Residue replacements in a nanobody against a phage protein

The target was a phage protein, or possibly one domain of it, and the binder was a nanobody of 116 residues, numbered sequentially rather than by an antibody scheme. All structures and outcomes described here were computed, and none was tested by experiment.

Target sequence: MNDQQIEKEIAANGKTAARVTPEHIASIIASEHYFTAADGARFAHVQRSETYSVKIPDQPDELELLTFCVLVLKNGFTVTGESACASPENFDEEIGRKIARQNAVNKIWMLEGYLLKQKLSEQ

Starting binder: QVQLQESGGGLVQAGGSLRLSCVASGRISSTAMTVWFRQAPGKERKFVAAILGNIIGYAESVKGRFTISRDNAKNTVHLQMNSLKPEDTAVYYCHSYDSKTKGDYWGKGTQVTVSS

The two are predicted to dock like this:
């Protein structure tokens, strides 16, 4: 069951007290950034180096299997999510990005939930 | 197999502009890193600009003057070069690395000459 199906059930049952919604979460994301650990290492290497090589000698192949998502929120706060693939044969760029994104979004849910609870406690 | 082809080089006076293009002949992942390098006569190749998704980096010497961008529909990465100086004279190469296939692709280069 996805977040939209849950929201429809909540509204249909008349449970509309203050809460964090998927629409709110989506509305506060300003930008999304994706890269593998290997891509990040090569980018950093190229920017720091006077040489032109994008390859780092002896870079572990495992870095190619770790996908990062960085979400920048509209207030400037950042959250990350990661997805690690166990073997090269099962690596899928699109799936890795989706999992990494969901893991980052889960952190936003926790942050917004805490903020809402704090706000309600001040009433 | 991916092949890269640069275009847009030429002769331009100082203060002028050029737009370089790097066209890929095959599918490149949306998360592939594309880098522009340049090599002046008798010098080593040096980093100019890179793009990885929507993450962009520039060498300090070109910040504010050069803009890198990507057109995914055309498999093309562009380098807009403004306020060109004689020290920008070099052969410009595009490079793309496909982490999925371990493919390491280079273009043959395009000459940029900036006269004073």
């Amino acid at each position: 069951m996805n977040d939209q199906q849950i929201e429809k059930e909540i509204a249909a049952n008349g449970k509309t007290a203050a809460r964090v919604t998927p629409e709110h979460i989506a509305s506060i994301i300003a930008s999304e950034h994706y890269f593998t650990a290997a891509d990040g290492a090569r980018f950093a290497h190229v920017q720091r180096s006077e040489t032109y090589s994008v390859k780092i000698p002896d870079q572990p192949d495992e870095l190619e299997l770790l996908t990062f998502c960085v979400l920048v929120l509209k207030n400037g706060f950042t959250v990350t999510g990661e997805s690690a693939c166990a073997s090269p044969e099962n690596f899928d760029e699109e799936i890795g990005r989706k999992i990494a994104r969901q893991n980052a979004v889960n952190k936003i849910w926790m942050l917004e939930g805490y903020l809402l609870k704090q706000k309600l406690s001040e009433q | 197999q991916v092949q890269l082809q640069e275009s847009g080089g030429g002769l331009v006076q100082a203060g002028g502009s050029l737009r370089l293009s790097c066209v890929a002949s095959g599918r490149i992942s949306s998360t592939a890193m594309t880098v522009w390098f340049r090599q002046a006569p008798g010098k080593e190749r040096k980093f100019v600009a890179a793009i990885l998704g929507n993450i962009i980096g520039y060498a300090e010497s070109v910040k504010g003057r050069f803009t890198i961008s990507r057109d995914n529909a055309k498999n093309t990465v562009h380098l807009q070069m403004n306020s060109l100086k004689p020290e920008d004279t070099a052969v410009y190469y595009c490079h793309s690395y496909d982490s999925k296939t371990k493919g390491d692709y280079w273009g043959k280069g395009t000459q940029v000459t900036v006269s004073s």

The site on the target included a strand from E32 to F35, a helical stretch with D39, R42, F43, V46 and Q47, and a loop from E50 to I56. E64, E93, E94 and R97 added further charges from helices. At the start, the binder's CDR1 and CDR2 lay against the F43 helix, with CDR2 also reaching the strand, while its framework and CDR3 met the loop.

The first design replaced N with L at position 54, in CDR2, and Y with D at position 97, in CDR3. With these replacements, predicted affinity fell far below that of the starting binder. Binder N54 had hydrogen-bonded to target H33 and the E32 backbone, which leucine's side chain cannot do, and binder Y97 had rested against target R42. The variant could not be placed reliably, so its new contacts were unknown and neither replacement could be singled out.

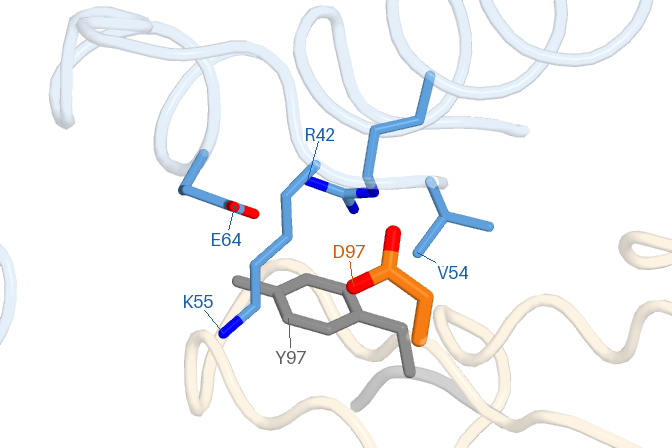
Y to D at position 97, overlaid on the earlier pose near target R42, V54, K55 and E64, with the old side chain gray, the new one orange and target residues blue. In every panel, a dashed line is a polar contact in that particular model; some don't hold up in repeat predictions, and the text doesn't count them.

Following A to Y at position 50 and I to V at position 55, both in CDR2, the binder was predicted to bind far more weakly. Both original residues had touched target F43, and I55 also touched F35. Tyrosine may have crowded a space suited to alanine, or valine may have covered the rings less well, but there was no dependable model of the complex to check.

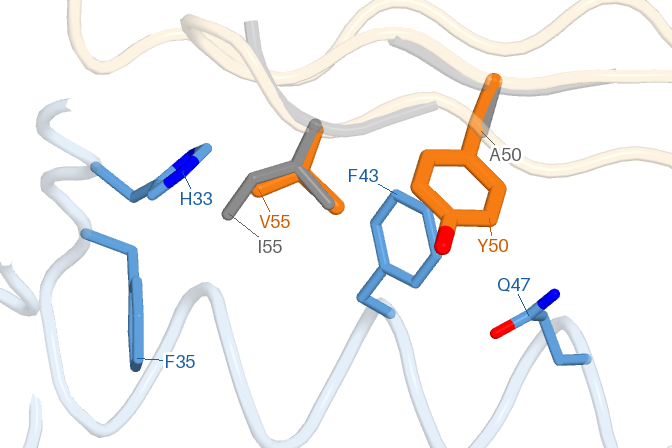
A to Y at position 50 and I to V at position 55, overlaid on the earlier pose near target H33, F35, F43 and Q47.

The complex bearing S to D at position 29, in CDR1, was predicted to be about as tight as with the running best. The serine had only grazed target E93. Aspartate put a negative charge near that glutamate at no evident cost, perhaps because it sat at the edge of the interface. It was not kept.

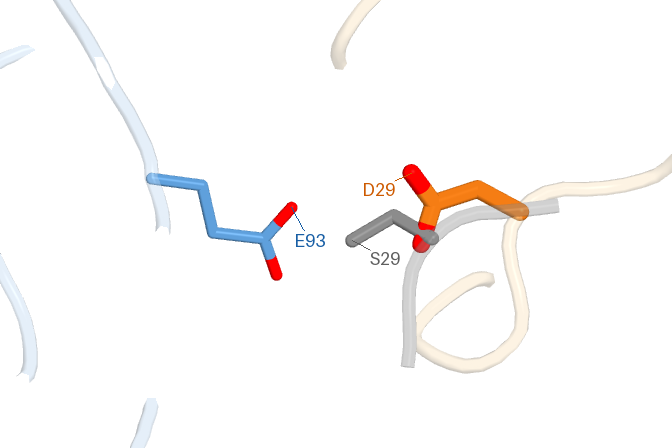
S to D at position 29, with target E93.

T to D at position 31, in CDR1, together with L to Y at position 52, in CDR2, was predicted to reduce affinity greatly compared with the running best. Binder T31 had hydrogen-bonded to target E93, and L52 had lain against target D39 and F43. Charge repulsion at the first position and excess bulk at the second were both plausible, although the variant's placement was too uncertain to show either.

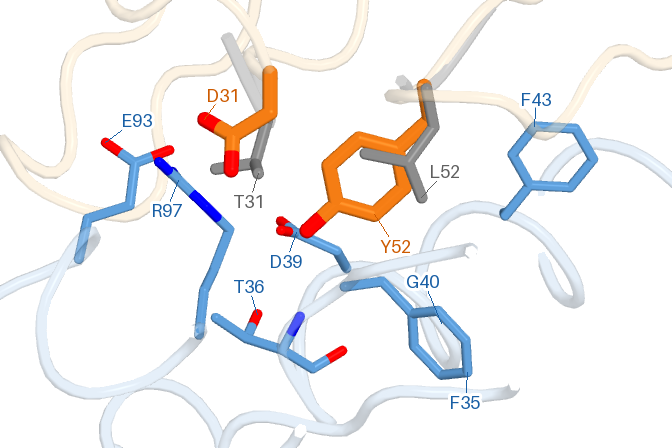
T to D at position 31 and L to Y at position 52, overlaid on the earlier pose near target F35, D39, F43, E93 and R97.

Within CDR3, H to D at position 95 and D to H at position 104 increased predicted affinity. Binder H95 had touched target V54, and D95 kept that contact while also touching and hydrogen-bonding to target Y52. Position 104 gave up a salt bridge with target K55 and settled against I56. Binder V35 and E44 also gained contacts with target Y52 and T51, so a better fit along the loop may have outweighed the lost bridge. The pair was carried forward as the running best.

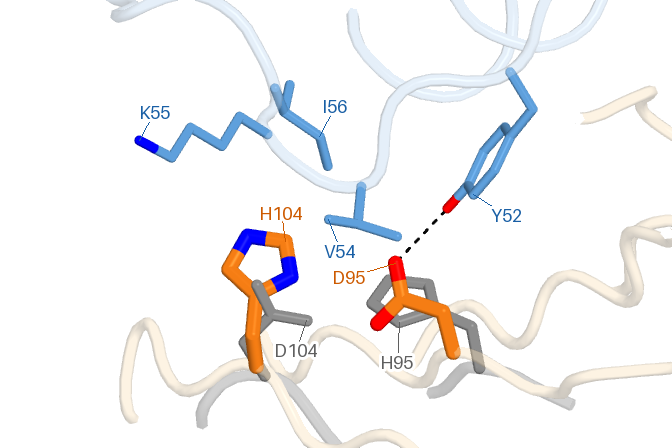
H to D at position 95 and D to H at position 104, with target Y52, V54, K55 and I56.

With G to E at position 53, in CDR2, predicted affinity rose. Glycine had made no lasting contact, whereas glutamate formed a salt bridge with target R97. That pairing probably explained the gain, even though binder T31 lost some contact with target E93. E53 joined the running best.

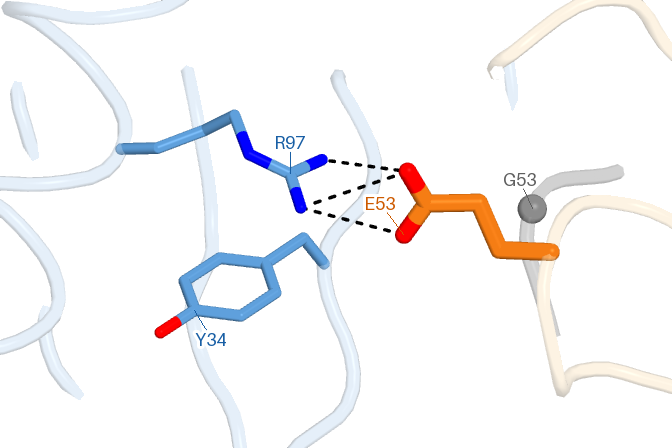
G to E at position 53, with target Y34 and R97.

Following V to Q at position 35, in CDR1, and N to L at position 54, the binder was expected to bind more weakly. Binder V35 had touched target V46 and Y52, and glutamine retained only Y52. Binder L54 still met target H33 but lacked asparagine's hydrogen bonds to the strand. The loss of either nonpolar contact or hydrogen bonding could have been responsible, and both replacements were dropped.

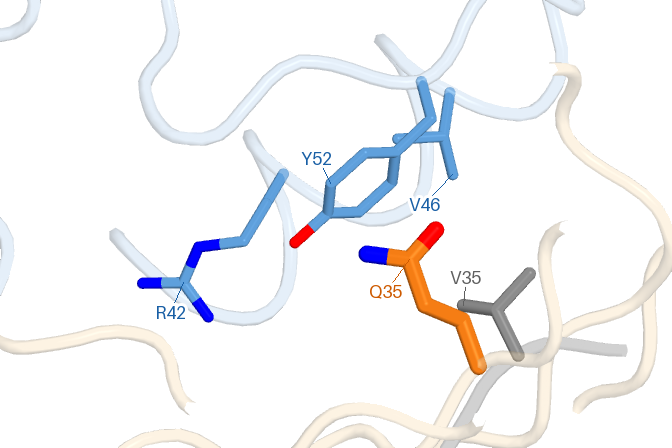
V to Q at position 35, with target R42, V46 and Y52.

The complex bearing T to S at position 31 and D to S at position 95 was modelled as about as tight as with the running best. Binder S31 preserved the hydrogen bond to target E93, as another small hydroxyl side chain might. S95 lost its hold on target Y52, which suggested that the aspartate's hydrogen bond was dispensable, at least in this pairing. The running best was unchanged.

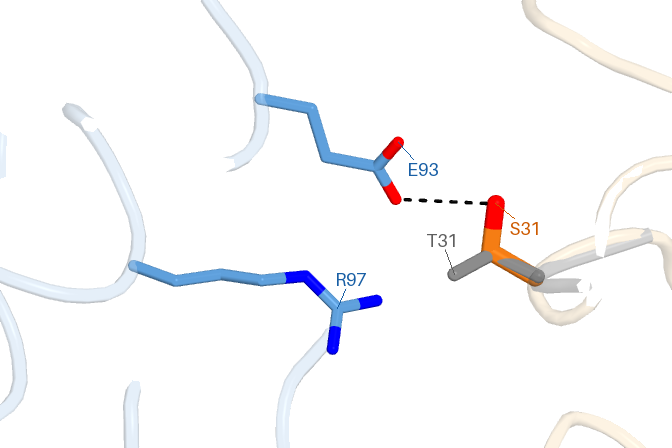
T to S at position 31, with target E93 and R97.

G to Q at position 57, in CDR2, was predicted to reduce affinity compared with the running best. Glycine had only brushed target F43 and Q47, and glutamine lay against both, while binder V35 lost contact with target V46. The added side chain may have disturbed how the binder sat on the helix. Glycine stayed.

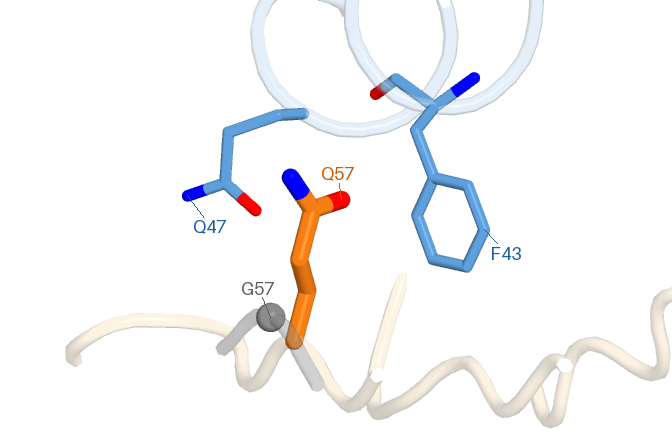
G to Q at position 57, with target F43 and Q47.

Within CDR1, I to L at position 28 and S to R at position 30 increased predicted affinity. Neither original residue had engaged the target, and L28 did not either. Binder R30 formed salt bridges with target E93 and E94 and lay against target R97, despite their shared positive charge. Binder T31 lost its hydrogen bond to E93. The contacts pointed to arginine as the likelier contributor, though it was not tested alone, and both replacements entered the running best.

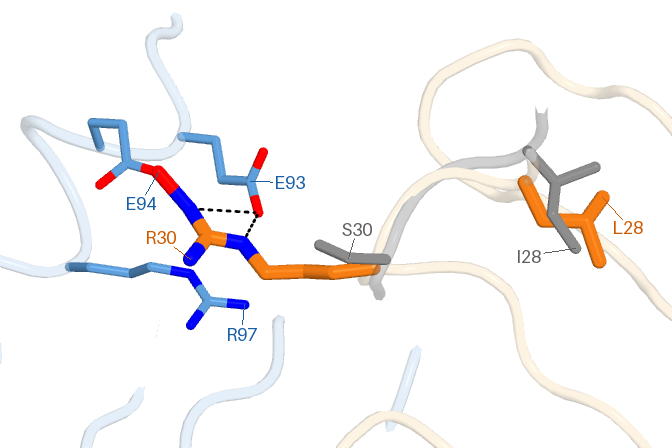
I to L at position 28 and S to R at position 30, with target E93, E94 and R97.

With V to D at position 35, predicted affinity fell sharply. Aspartate gained a salt bridge with target R42 and a hydrogen bond to Y52, but it lost contact with target V46, as did binder M33. The new polar partners probably could not repay the cost of putting a charge in a nonpolar patch. Glutamine here had also lost V46, consistent with a preference for valine, which was retained.

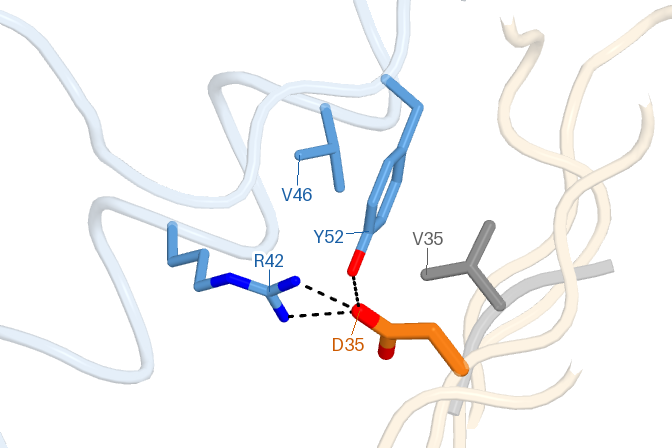
V to D at position 35, with target R42, V46 and Y52.

Following N to A at position 54 and D to Q at position 95, the binder was predicted to bind much more weakly. Alanine lost asparagine's contacts with target E32 and H33. Binder Q95 kept the hydrogen bond to target Y52 and reached the V54 backbone, K55 and I56, but binder F37 and R45 lost contacts with that loop. Either the released strand or the altered loop fit could have explained the decline.

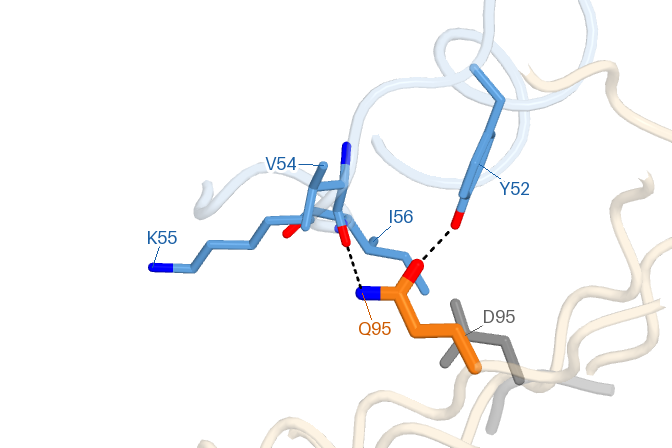
D to Q at position 95, with target Y52, V54, K55 and I56.

The complex bearing T to I at position 31 and I to M at position 55 was predicted to be far looser than with the running best. Binder I31 still touched target E93, and M55 still touched F35 and F43. Binder R30, R45 and K46 lost some contacts elsewhere, but the largely unchanged partners left the size of the drop unexplained.

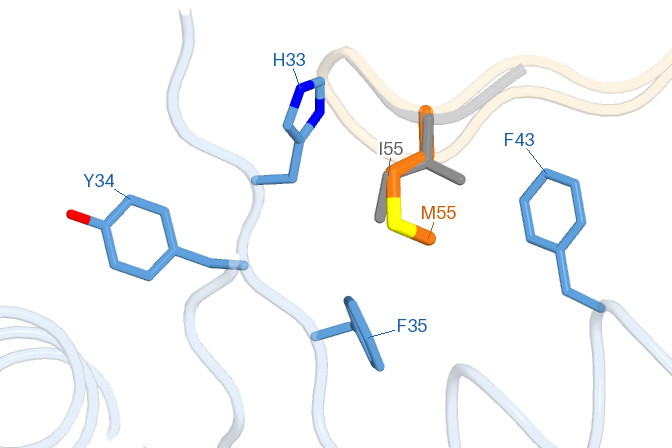
I to M at position 55, with target H33, Y34, F35 and F43.

R to S at position 30, together with L to F at position 52, was predicted to reduce affinity greatly compared with the running best. Serine gave up the salt bridges to target E93 and E94. Binder F52 added target F35 to leucine's partners, D39 and F43, while binder M33 lost target R42 and V46. The missing charge and the larger ring may both have contributed.

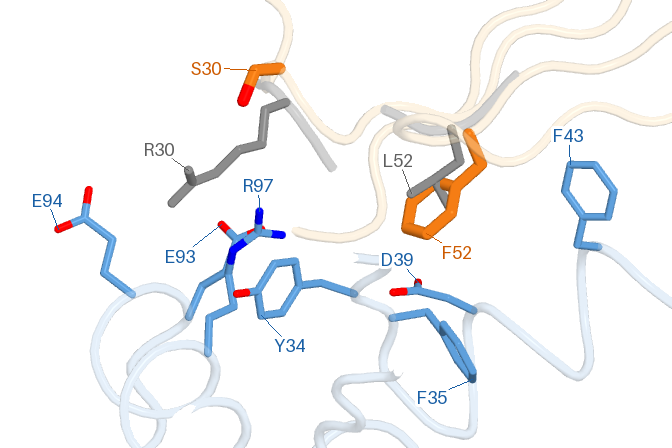
R to S at position 30 and L to F at position 52, with target F35, D39, F43, E93, E94 and R97.

Within the binder, R to H at position 30 and D to N at position 95 decreased predicted affinity by a large margin. Histidine, shorter and mostly uncharged, scarcely reached target E93 and formed no salt bridge. Binder N95 lost target Y52 and V54. Because serine at position 95 had been tolerated without such contacts, the loss of arginine seemed the likelier cause, though this was not isolated.

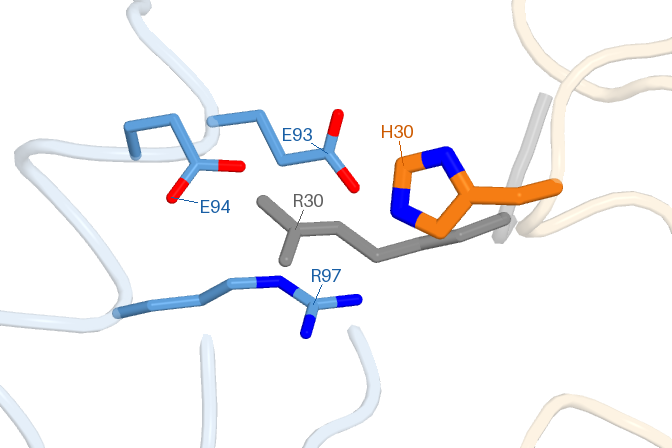
R to H at position 30, with target E93, E94 and R97.

With Y to R at position 97, predicted affinity fell. Tyrosine had touched target R42 and I56. Arginine kept I56 and formed a salt bridge with target E64, but it left R42, and binder R30 lost its bridge to target E93. A neutral ring probably suited the space beside R42 better than a charged side chain, so tyrosine was retained.

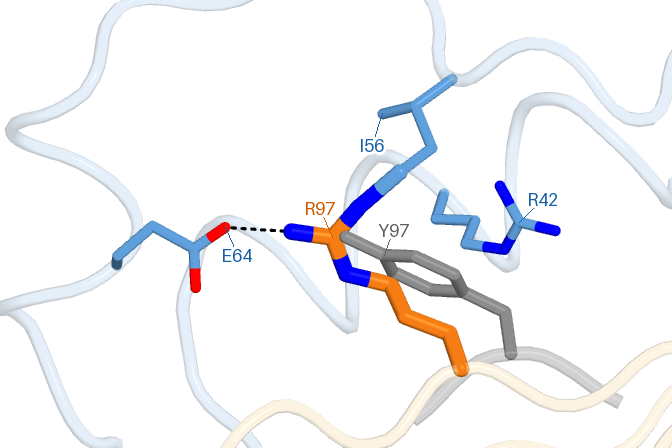
Y to R at position 97, with target R42, I56 and E64.

The best design overall carried I to L at position 28, S to R at position 30, G to E at position 53, H to D at position 95 and D to H at position 104. It was predicted to bind far more strongly than the starting binder, with a confidently modelled interface.

Final binder: QVQLQESGGGLVQAGGSLRLSCVASGRLSRTAMTVWFRQAPGKERKFVAAILENIIGYAESVKGRFTISRDNAKNTVHLQMNSLKPEDTAVYYCDSYDSKTKGHYWGKGTQVTVSS

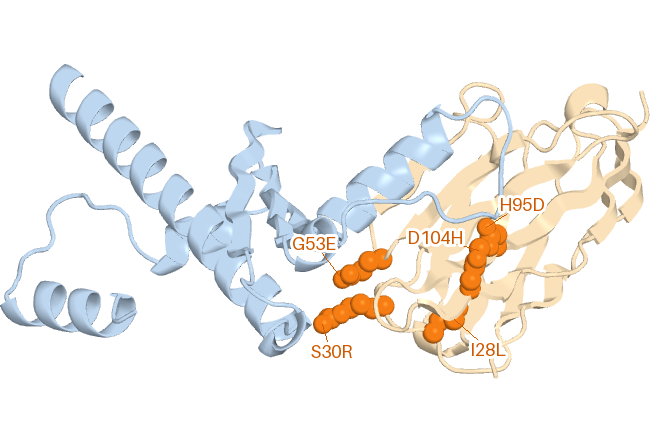
The final complex, with the target pale blue, the binder pale orange and the side chains that differ from the start as orange spheres.

The predictions favored complementary charges beside the target's E93 to R97 stretch: glutamate at binder position 53 for R97, and a long positive side chain at position 30 for E93 and E94. Against the F43 helix and nearby F35, they favored keeping the binder's nonpolar M33, V35, A50, L52 and I55, with glycine at position 57. Along the target's Y52 to I56 loop, they favored D95 with H104, beside the binder's F37 and aromatic Y97, although serine at position 95 was tolerated in one pairing. Hydrogen-bonding N54 appeared to suit the target's strand, but like positions 50, 52 and 55 it was only changed in pairs. The predictions argued against a negative charge at position 35, a positive one at position 97, and probably extra bulk against F43, even where these added contacts.